The site on this target poses a problem of mixed chemistry. Its helices display leucine, valine and aromatic side chains close to amides, carboxylates and an arginine, so a binder must cover nonpolar surface without stranding polar groups away from water or a partner. The target is a 14-3-3 protein from jawed vertebrates, tyrosine 3-monooxygenase/tryptophan 5-monooxygenase activation protein, beta polypeptide b, and the sequence used may represent only one domain. The binder is a nanobody of 112 residues, with three variable loops, CDR1 to CDR3, on a supporting framework. Nothing here is measured; every structure and outcome is a computed prediction.

Target sequence: MDIECDLVQKAKLAEQAERYDDMAAAMKAVTEGGVELSNEERNLLSVAFKNVVGARRSSWRVISSIEQKTEGNEKKQQMAREYREKIETELQDICNDVLVSALLSLHLLNLL

Starting binder: EVQLVESGGGLVQAGGSLRLSCVASGIKLHYSPLAWYRQPPGNERDWVATISKTQIEYADSVKGRFTVSRDNAKNTLYLQMNSLEPEDTATYYCWDMIFDIWGQGTLVTVSS

Each step alters the parent sequence, meaning the best design found up to that point.

## Step 1: positions 31 and 53

With asparagine in place of Tyr31 and arginine in place of Lys53, the binder is predicted to bind the target better. Both positions keep their backbone hydrogen bonds to target Asn96. In CDR1, Asn31 adds contact with target Gln92, while in CDR2, Arg53 lies against target Asn96 and forms a salt bridge with Asp93. Binder Tyr37 loses its hydrogen bond to the backbone of target Leu109. The new charge pair may explain the gain, but neither replacement is tested alone. Both enter the parent sequence.

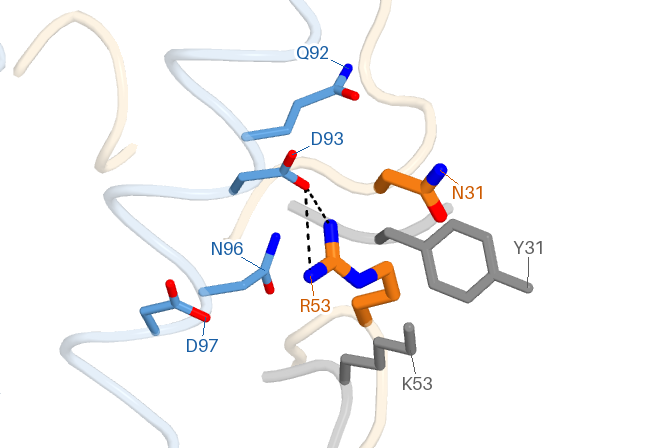
Asparagine in place of Tyr31 and arginine in place of Lys53, with old side chains gray, new ones orange, and target Gln92, Asp93, Asn96 and Asp97 blue. These views use one predicted model apiece and draw its polar contacts as dashes; the text follows the consensus of the predictions, so the two can differ.

## Step 2: positions 26 and 33

In the variant with alanine in place of Gly26 and aspartate in place of Pro33, both in CDR1, the modelled interaction is strongly disfavoured. Ala26 makes no lasting contact. Asp33 meets target Cys95 and Leu99 and bonds to the Asn96 backbone, but binder Asn31 and Arg53 lose their backbone hydrogen bonds to that asparagine. A carboxylate is probably costly to dehydrate beside such nonpolar neighbours. The parent sequence stands.

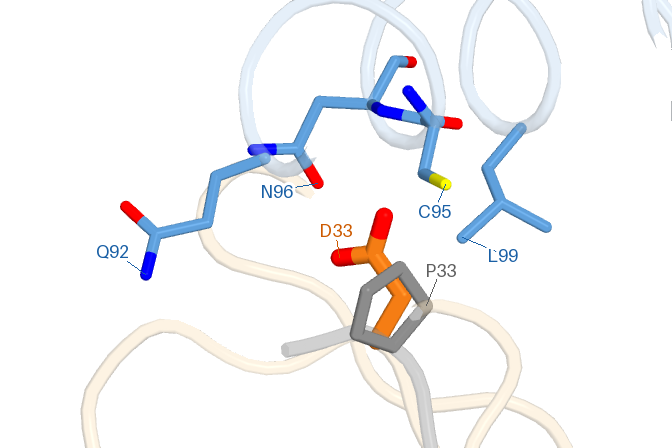
Aspartate in place of Pro33, beside target Gln92, Cys95, Asn96 and Leu99.

## Step 3: positions 34 and 98

Once asparagine stands in place of Leu34 and leucine in place of Ile98, binding is expected to decrease relative to the parent sequence. Position 34, in CDR1, has no stable target contact in either form. In CDR3, Leu98 keeps isoleucine's target partners, Arg57, Leu91, Gln92 and Cys95. The binder nevertheless shifts, losing its salt bridge and CDR1 contacts with target Asn96. Neither replacement is kept.

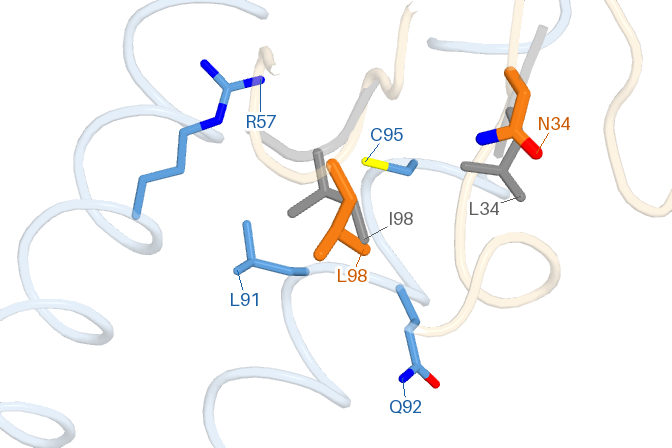
Asparagine in place of Leu34 and leucine in place of Ile98, with target Arg57, Leu91, Gln92 and Cys95.

## Step 4: position 98

Applied alone to the parent sequence, leucine in place of Ile98 disfavours predicted binding. Its own contacts are unchanged, yet target Asn96 loses its backbone hydrogen bonds with binder Asn31 and Arg53 and its contact with binder Pro33. Moving the side-chain branch one carbon outward may disturb how the other loops settle. Isoleucine stays.

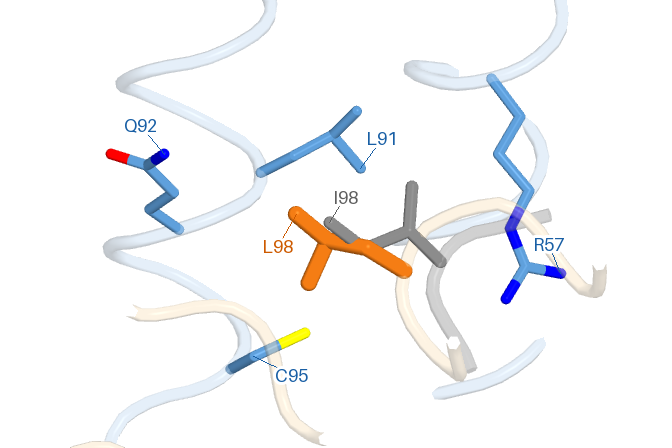
Leucine in place of Ile98, among target Arg57, Leu91, Gln92 and Cys95.

## Step 5: positions 98 and 99

Leucine in place of Ile98 with tyrosine in place of Phe99 is predicted to be a setback. In CDR3, Tyr99 retains target Trp60 and reaches Glu88. Leu98, however, gives up target Cys95 and the backbone bond to Arg57, and contacts with target Asn96 again thin out. Since leucine is unfavourable alone, tyrosine's own effect is unclear. The pair is dropped.

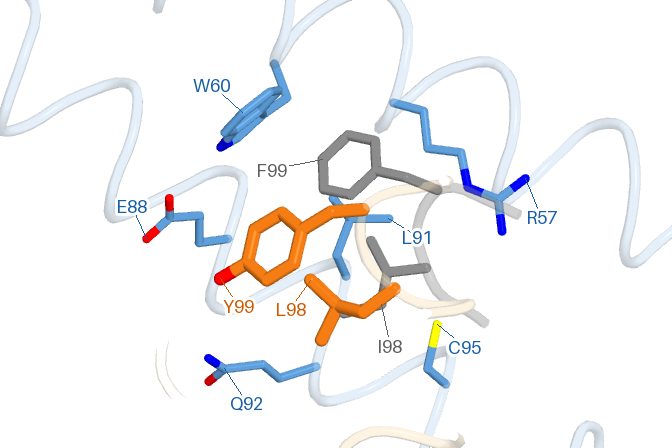
Leucine in place of Ile98 and tyrosine in place of Phe99, near target Arg57, Trp60, Glu88 and Leu91.

## Step 6: positions 31 and 97

With aspartate in place of Asn31 and arginine in place of Met97, the binder is predicted to bind far worse. Asp31 keeps the backbone bond to target Asn96 but leaves Gln92. In CDR3, Met97 rests against target Phe49 and Cys95. Its replacement keeps Phe49 and bonds to the target Leu109 backbone, but brings positive charge close to target Arg57, and the binder moves. Repulsion is a plausible contributor. The parent sequence is unchanged.

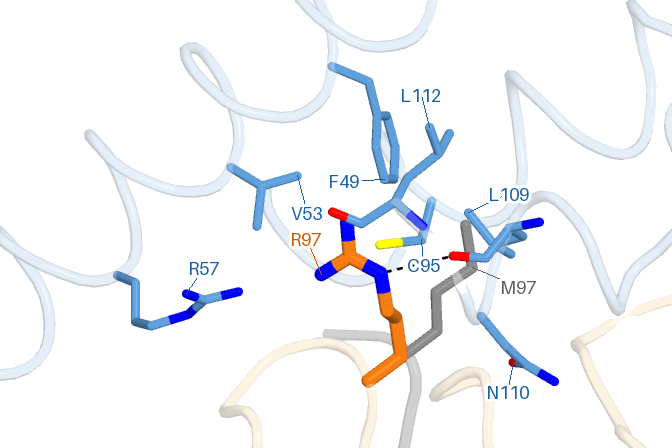
Arginine in place of Met97, near target Phe49, Arg57, Cys95 and Leu109.

## Step 7: position 98

With threonine in place of Ile98, the modelled interaction is favoured. Thr98 keeps the backbone bond to target Arg57 and contact with Leu91, while releasing Gln92 and Cys95. Elsewhere, binder Trp47 gains target Leu109, and binder Gln55 and Glu57 gain target Leu103. Threonine branches at the beta carbon like isoleucine but is smaller, which may preserve the loop's shape while letting other surfaces close together. It joins the parent sequence.

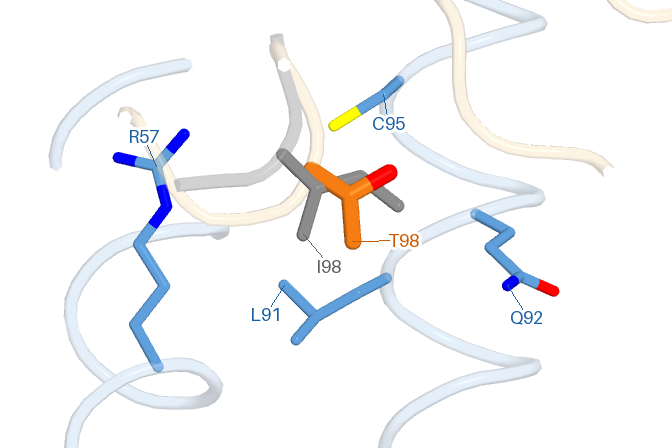
Threonine in place of Ile98, with target Arg57, Leu91, Gln92 and Cys95.

## Step 8: positions 55 and 97

Once phenylalanine stands in place of Gln55 and tryptophan in place of Met97, binding is expected to fall sharply. In CDR2, Phe55 adds target Leu99 and Val100 to the existing Leu103 contact. Trp97 reaches target Leu111 but loses Phe49, and binder His30 loses a backbone bond to target Gln92. A rigid indole may fit poorly where flexible methionine adapts, although the two effects cannot be separated. Neither is retained.

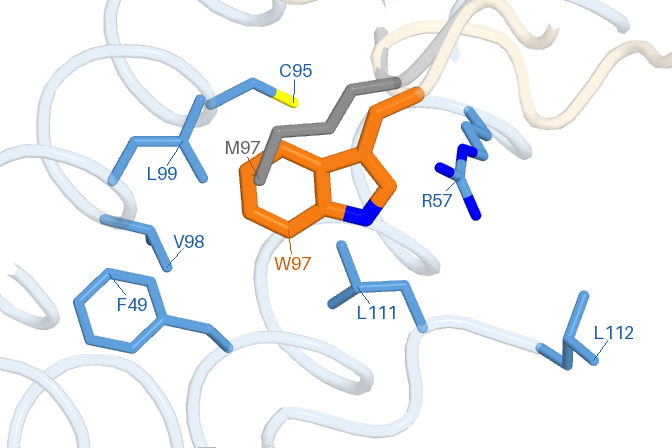
Tryptophan in place of Met97, among target Phe49, Cys95, Val98, Leu99 and Leu111.

## Step 9: positions 55 and 97

Applied to the parent sequence, glutamate in place of Gln55 with phenylalanine in place of Met97 disfavours computed binding. Glu55 comes away from target Leu103. Phe97 keeps target Cys95 and Val98 but exchanges Phe49 and Leu99 for Leu112, again suggesting that a ring cannot follow methionine's path. The parent sequence stands.

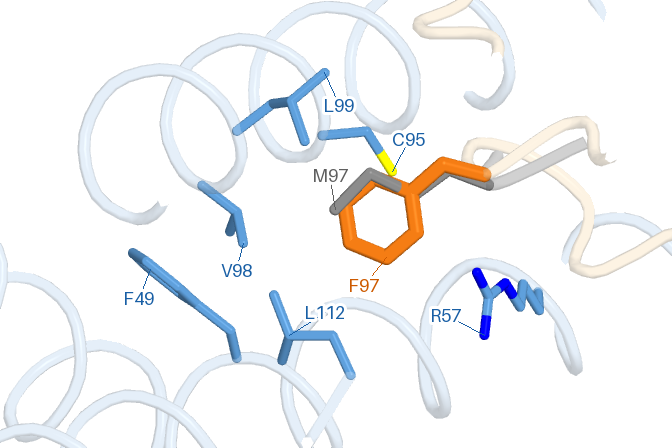
Phenylalanine in place of Met97, among target Phe49, Cys95, Val98, Leu99 and Leu112.

## Step 10: positions 54 and 95

Tyrosine in place of Thr54 with histidine in place of Trp95 is predicted to be an improvement. In CDR2, Thr54 only grazes target Val100, whereas Tyr54 covers Val100 and Asn96 and hydrogen-bonds to Asp97. A ring tipped with a hydroxyl seems suited to this mixed patch. In CDR3, His95 abandons tryptophan's contact with target Leu112, while binder Trp47 and Thr50 gain target Leu103. The credit cannot be divided, and both replacements are carried forward.

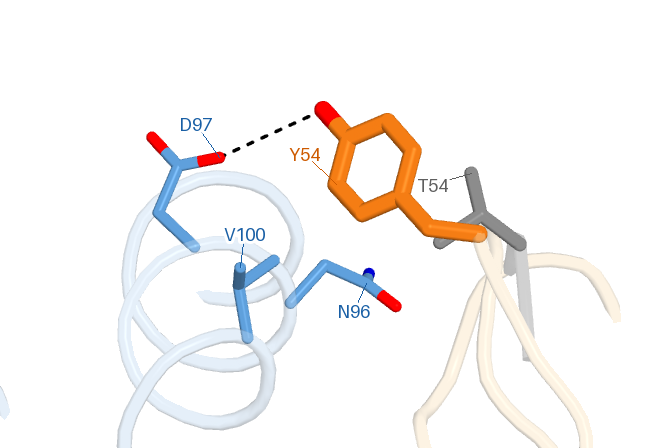
Tyrosine in place of Thr54, beside target Asn96, Asp97 and Val100.

## Step 11: position 33

With leucine in place of Pro33, the binder is predicted to bind much worse. Proline sits against target Cys95, Asn96 and Leu99; leucine keeps only Cys95 of these and reaches Val100 and Leu109. The binder is displaced, and its Trp47 and Thr50 leave target Leu103 for other partners. This single replacement suggests that proline's compact, constrained ring helps position the whole interface. Proline stays.

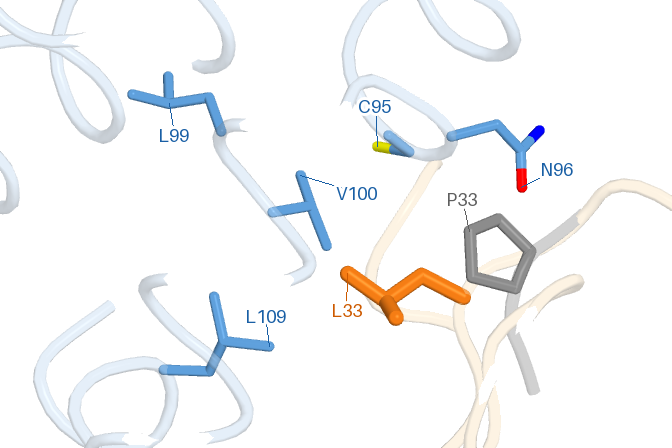
Leucine in place of Pro33, with target Cys95, Asn96, Leu99, Val100 and Leu109.

## Step 12: position 98

In the variant with leucine in place of Thr98, the modelled interaction is strongly disfavoured. Leu98 adds contact with target Cys95, but the binder shifts, parting its Pro33 from target Leu99 and its Trp47 and Thr50 from target Leu103. The extra local bulk appears to cost packing farther away. Threonine is retained.

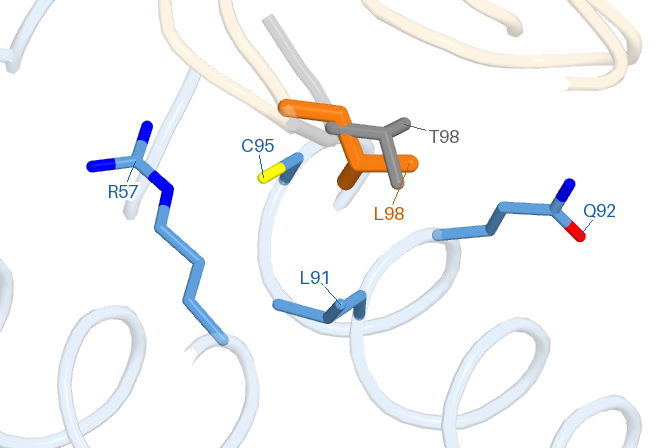
Leucine in place of Thr98, beside target Arg57, Leu91, Gln92 and Cys95.

## Step 13: positions 30 and 33

Once arginine stands in place of His30 and valine in place of Pro33, binding is expected to decrease greatly. Either residue at position 30 merely brushes target Gln92, and Val33 keeps proline's partners, so local contacts explain little. Farther off, binder Tyr54 loses its bond to target Asp97, and binder Trp47 and Thr50 leave target Leu103. Loss of proline's backbone constraint may contribute. Both replacements are discarded.

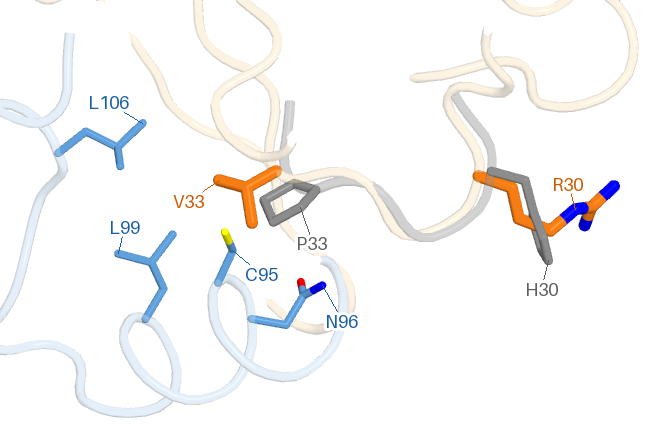
Arginine in place of His30 and valine in place of Pro33, with target Cys95, Asn96, Leu99 and Leu106.

## Step 14: positions 33 and 53

Applied to the parent sequence, isoleucine in place of Pro33 with leucine in place of Arg53 heavily disfavours predicted binding. Ile33 trades target Asn96 for Leu106. Leu53 still touches target Asn96, but lacks both the backbone bond and the charge that pairs with Asp93. The binder moves, taking its Trp47 off target Leu103 and Leu109. Either replacement could contribute, and neither is kept.

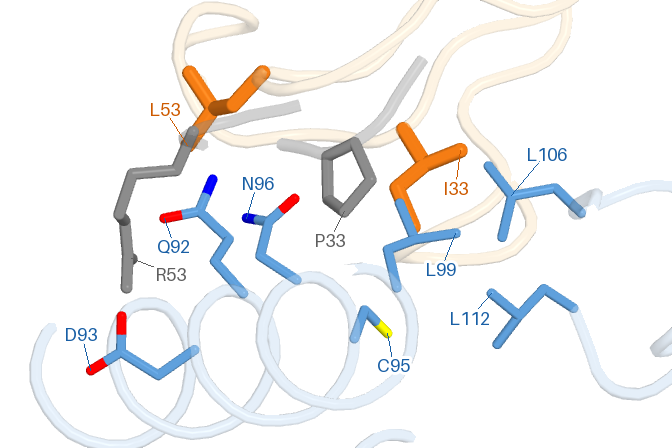
Isoleucine in place of Pro33 and leucine in place of Arg53, near target Asp93, Cys95, Asn96 and Leu106.

## Step 15: positions 99 and 100

Arginine in place of Phe99 with glutamine in place of Asp100 is predicted to be a large setback. In the parent sequence, Phe99 lies against target Trp60 and Glu88, and Asp100 skims target Arg57. The variant cannot be placed reliably on the target, so its contacts are unknown. Removing an aromatic ring and making CDR3 more positive near an arginine are possible causes. The parent sequence stands.

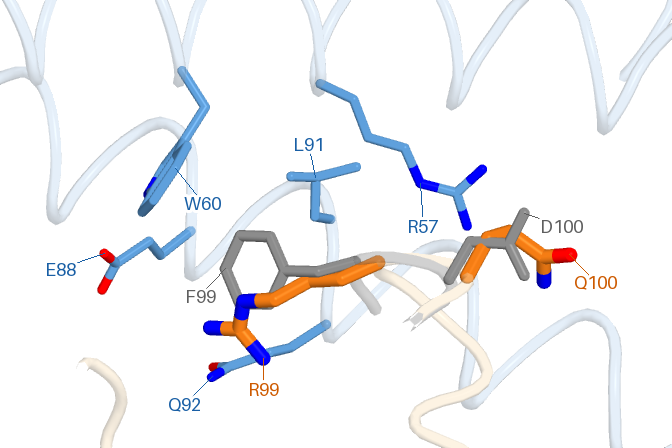
Arginine in place of Phe99 and glutamine in place of Asp100, overlaid on the parent's pose near target Arg57, Trp60 and Glu88.

## Step 16: positions 55 and 98

With glycine in place of Gln55 and leucine in place of Thr98, the binder is predicted to bind worse. Glycine has no side chain to offer target Leu103. Leu98 adds target Gln92 and Cys95, but binder Tyr54 loses its bond to target Asp97 and binder Phe99 leaves target Glu88. The penalty is milder than for leucine alone, so it cannot be pinned on glycine. The pair is dropped.

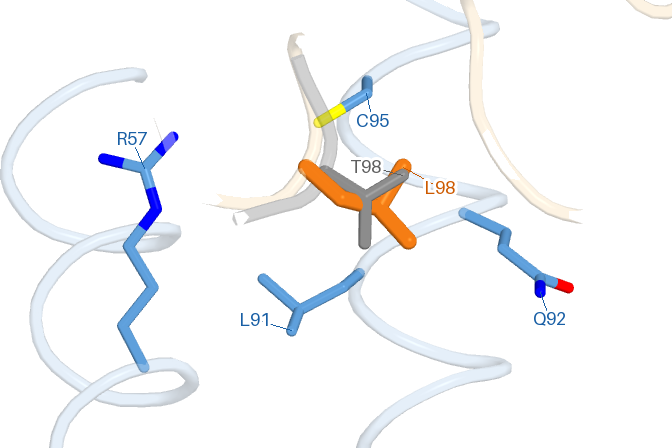
Leucine in place of Thr98, among target Arg57, Leu91, Gln92 and Cys95.

## Step 17: positions 54 and 55

In the variant with lysine in place of Tyr54 and glycine in place of Gln55, the modelled interaction is disfavoured. Lys54 touches only target Val100 and, despite its charge, forms no salt bridge with Asp97. Target Leu103 loses contact with binder positions 47, 50 and 55. Thinner coverage of this helix probably accounts for the result, and neither replacement is kept.

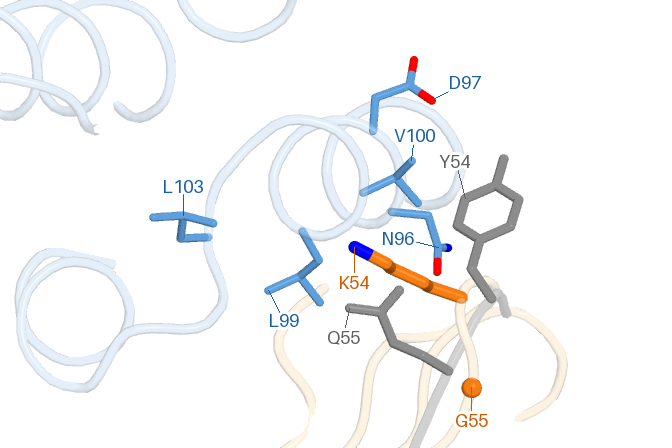
Lysine in place of Tyr54 and glycine in place of Gln55, with target Asn96, Asp97, Val100 and Leu103.

## Step 18: positions 33 and 54

Once leucine stands in place of Pro33 and serine in place of Tyr54, binding is expected to drop steeply. Leu33 exchanges target Asn96 and Leu99 for Val100, and the short Ser54 holds none of tyrosine's contacts. The binder shifts and its salt bridge to target Asp93 breaks. Leucine alone already carries a large penalty, leaving serine's share uncertain. The parent sequence is unchanged.

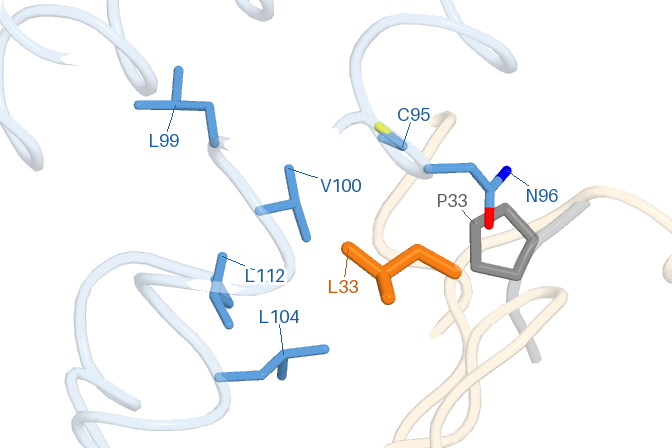
Leucine in place of Pro33, near target Cys95, Asn96, Leu99 and Val100.

## Step 19: positions 52 and 54

Applied to the parent sequence, methionine in place of Ser52 with glutamate in place of Tyr54 disfavours computed binding. In CDR2, Met52 makes firmer contact with target Leu99 than serine does, but Glu54 finds no lasting partner, perhaps because target Asp97 repels it. Binder Thr50 and Gln55 also leave target Leu103. Neither replacement is adopted.

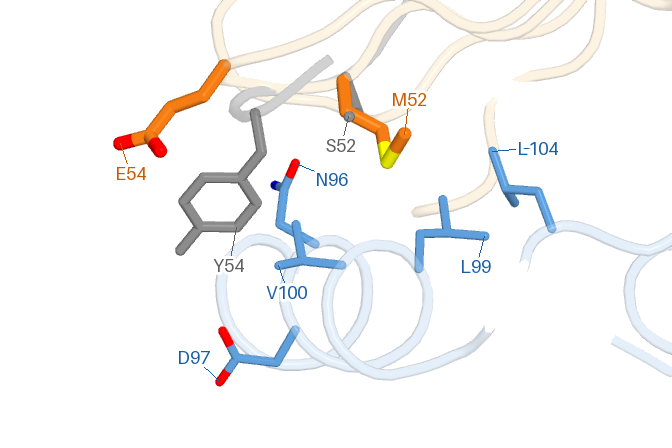
Methionine in place of Ser52 and glutamate in place of Tyr54, with target Asn96, Asp97, Leu99 and Val100.

## The resulting design

The best design is that of step 10, predicted to bind far better than the starting nanobody. It differs from the start by Asn31, Arg53, Tyr54, His95 and Thr98.

Final binder: EVQLVESGGGLVQAGGSLRLSCVASGIKLHNSPLAWYRQPPGNERDWVATISRYQIEYADSVKGRFTVSRDNAKNTLYLQMNSLEPEDTATYYCHDMTFDIWGQGTLVTVSS

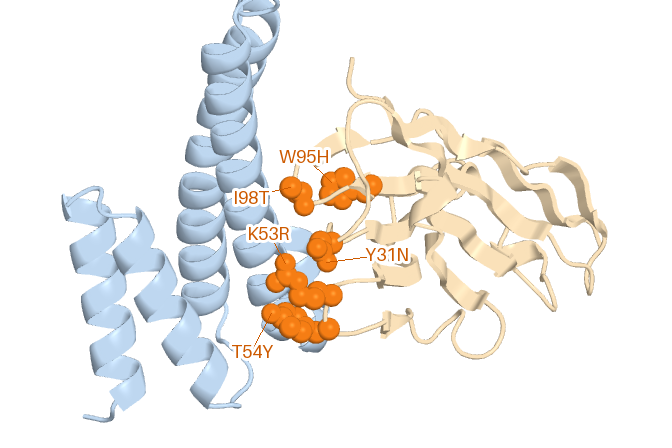
The final complex, with the target pale blue, the binder pale orange, and side chains that differ from the start as orange spheres.

The predictions favour a binder that surrounds target Asn96 with polar contacts and covers the neighbouring nonpolar surface. Binder positions 31 and 53 supply backbone hydrogen bonds to that asparagine, with arginine at 53 also pairing with target Asp93. A hydroxyl-bearing ring at binder position 54 spans target Asn96, Asp97 and Val100, while binder Trp47, Thr50, Gln55 and Glu57 gather around target Leu103. In CDR3, positions 97 and 98 make backbone bonds to target Arg57, and the favoured side chains are flexible methionine at 97, small beta-branched threonine at 98, and an aromatic ring at 99 against target Trp60.

The clearest preferences, each supported by single replacements, are for proline at binder position 33 and threonine at 98, with leucine disfavoured at both. Paired replacements also argue, less directly, against other side chains at 33, rings or positive charge at 97, and giving up Arg53, Tyr54 or the ring at 99. In these models, added bulk that wins a local contact seldom pays when it draws the binder away from target Asn96 or Leu103.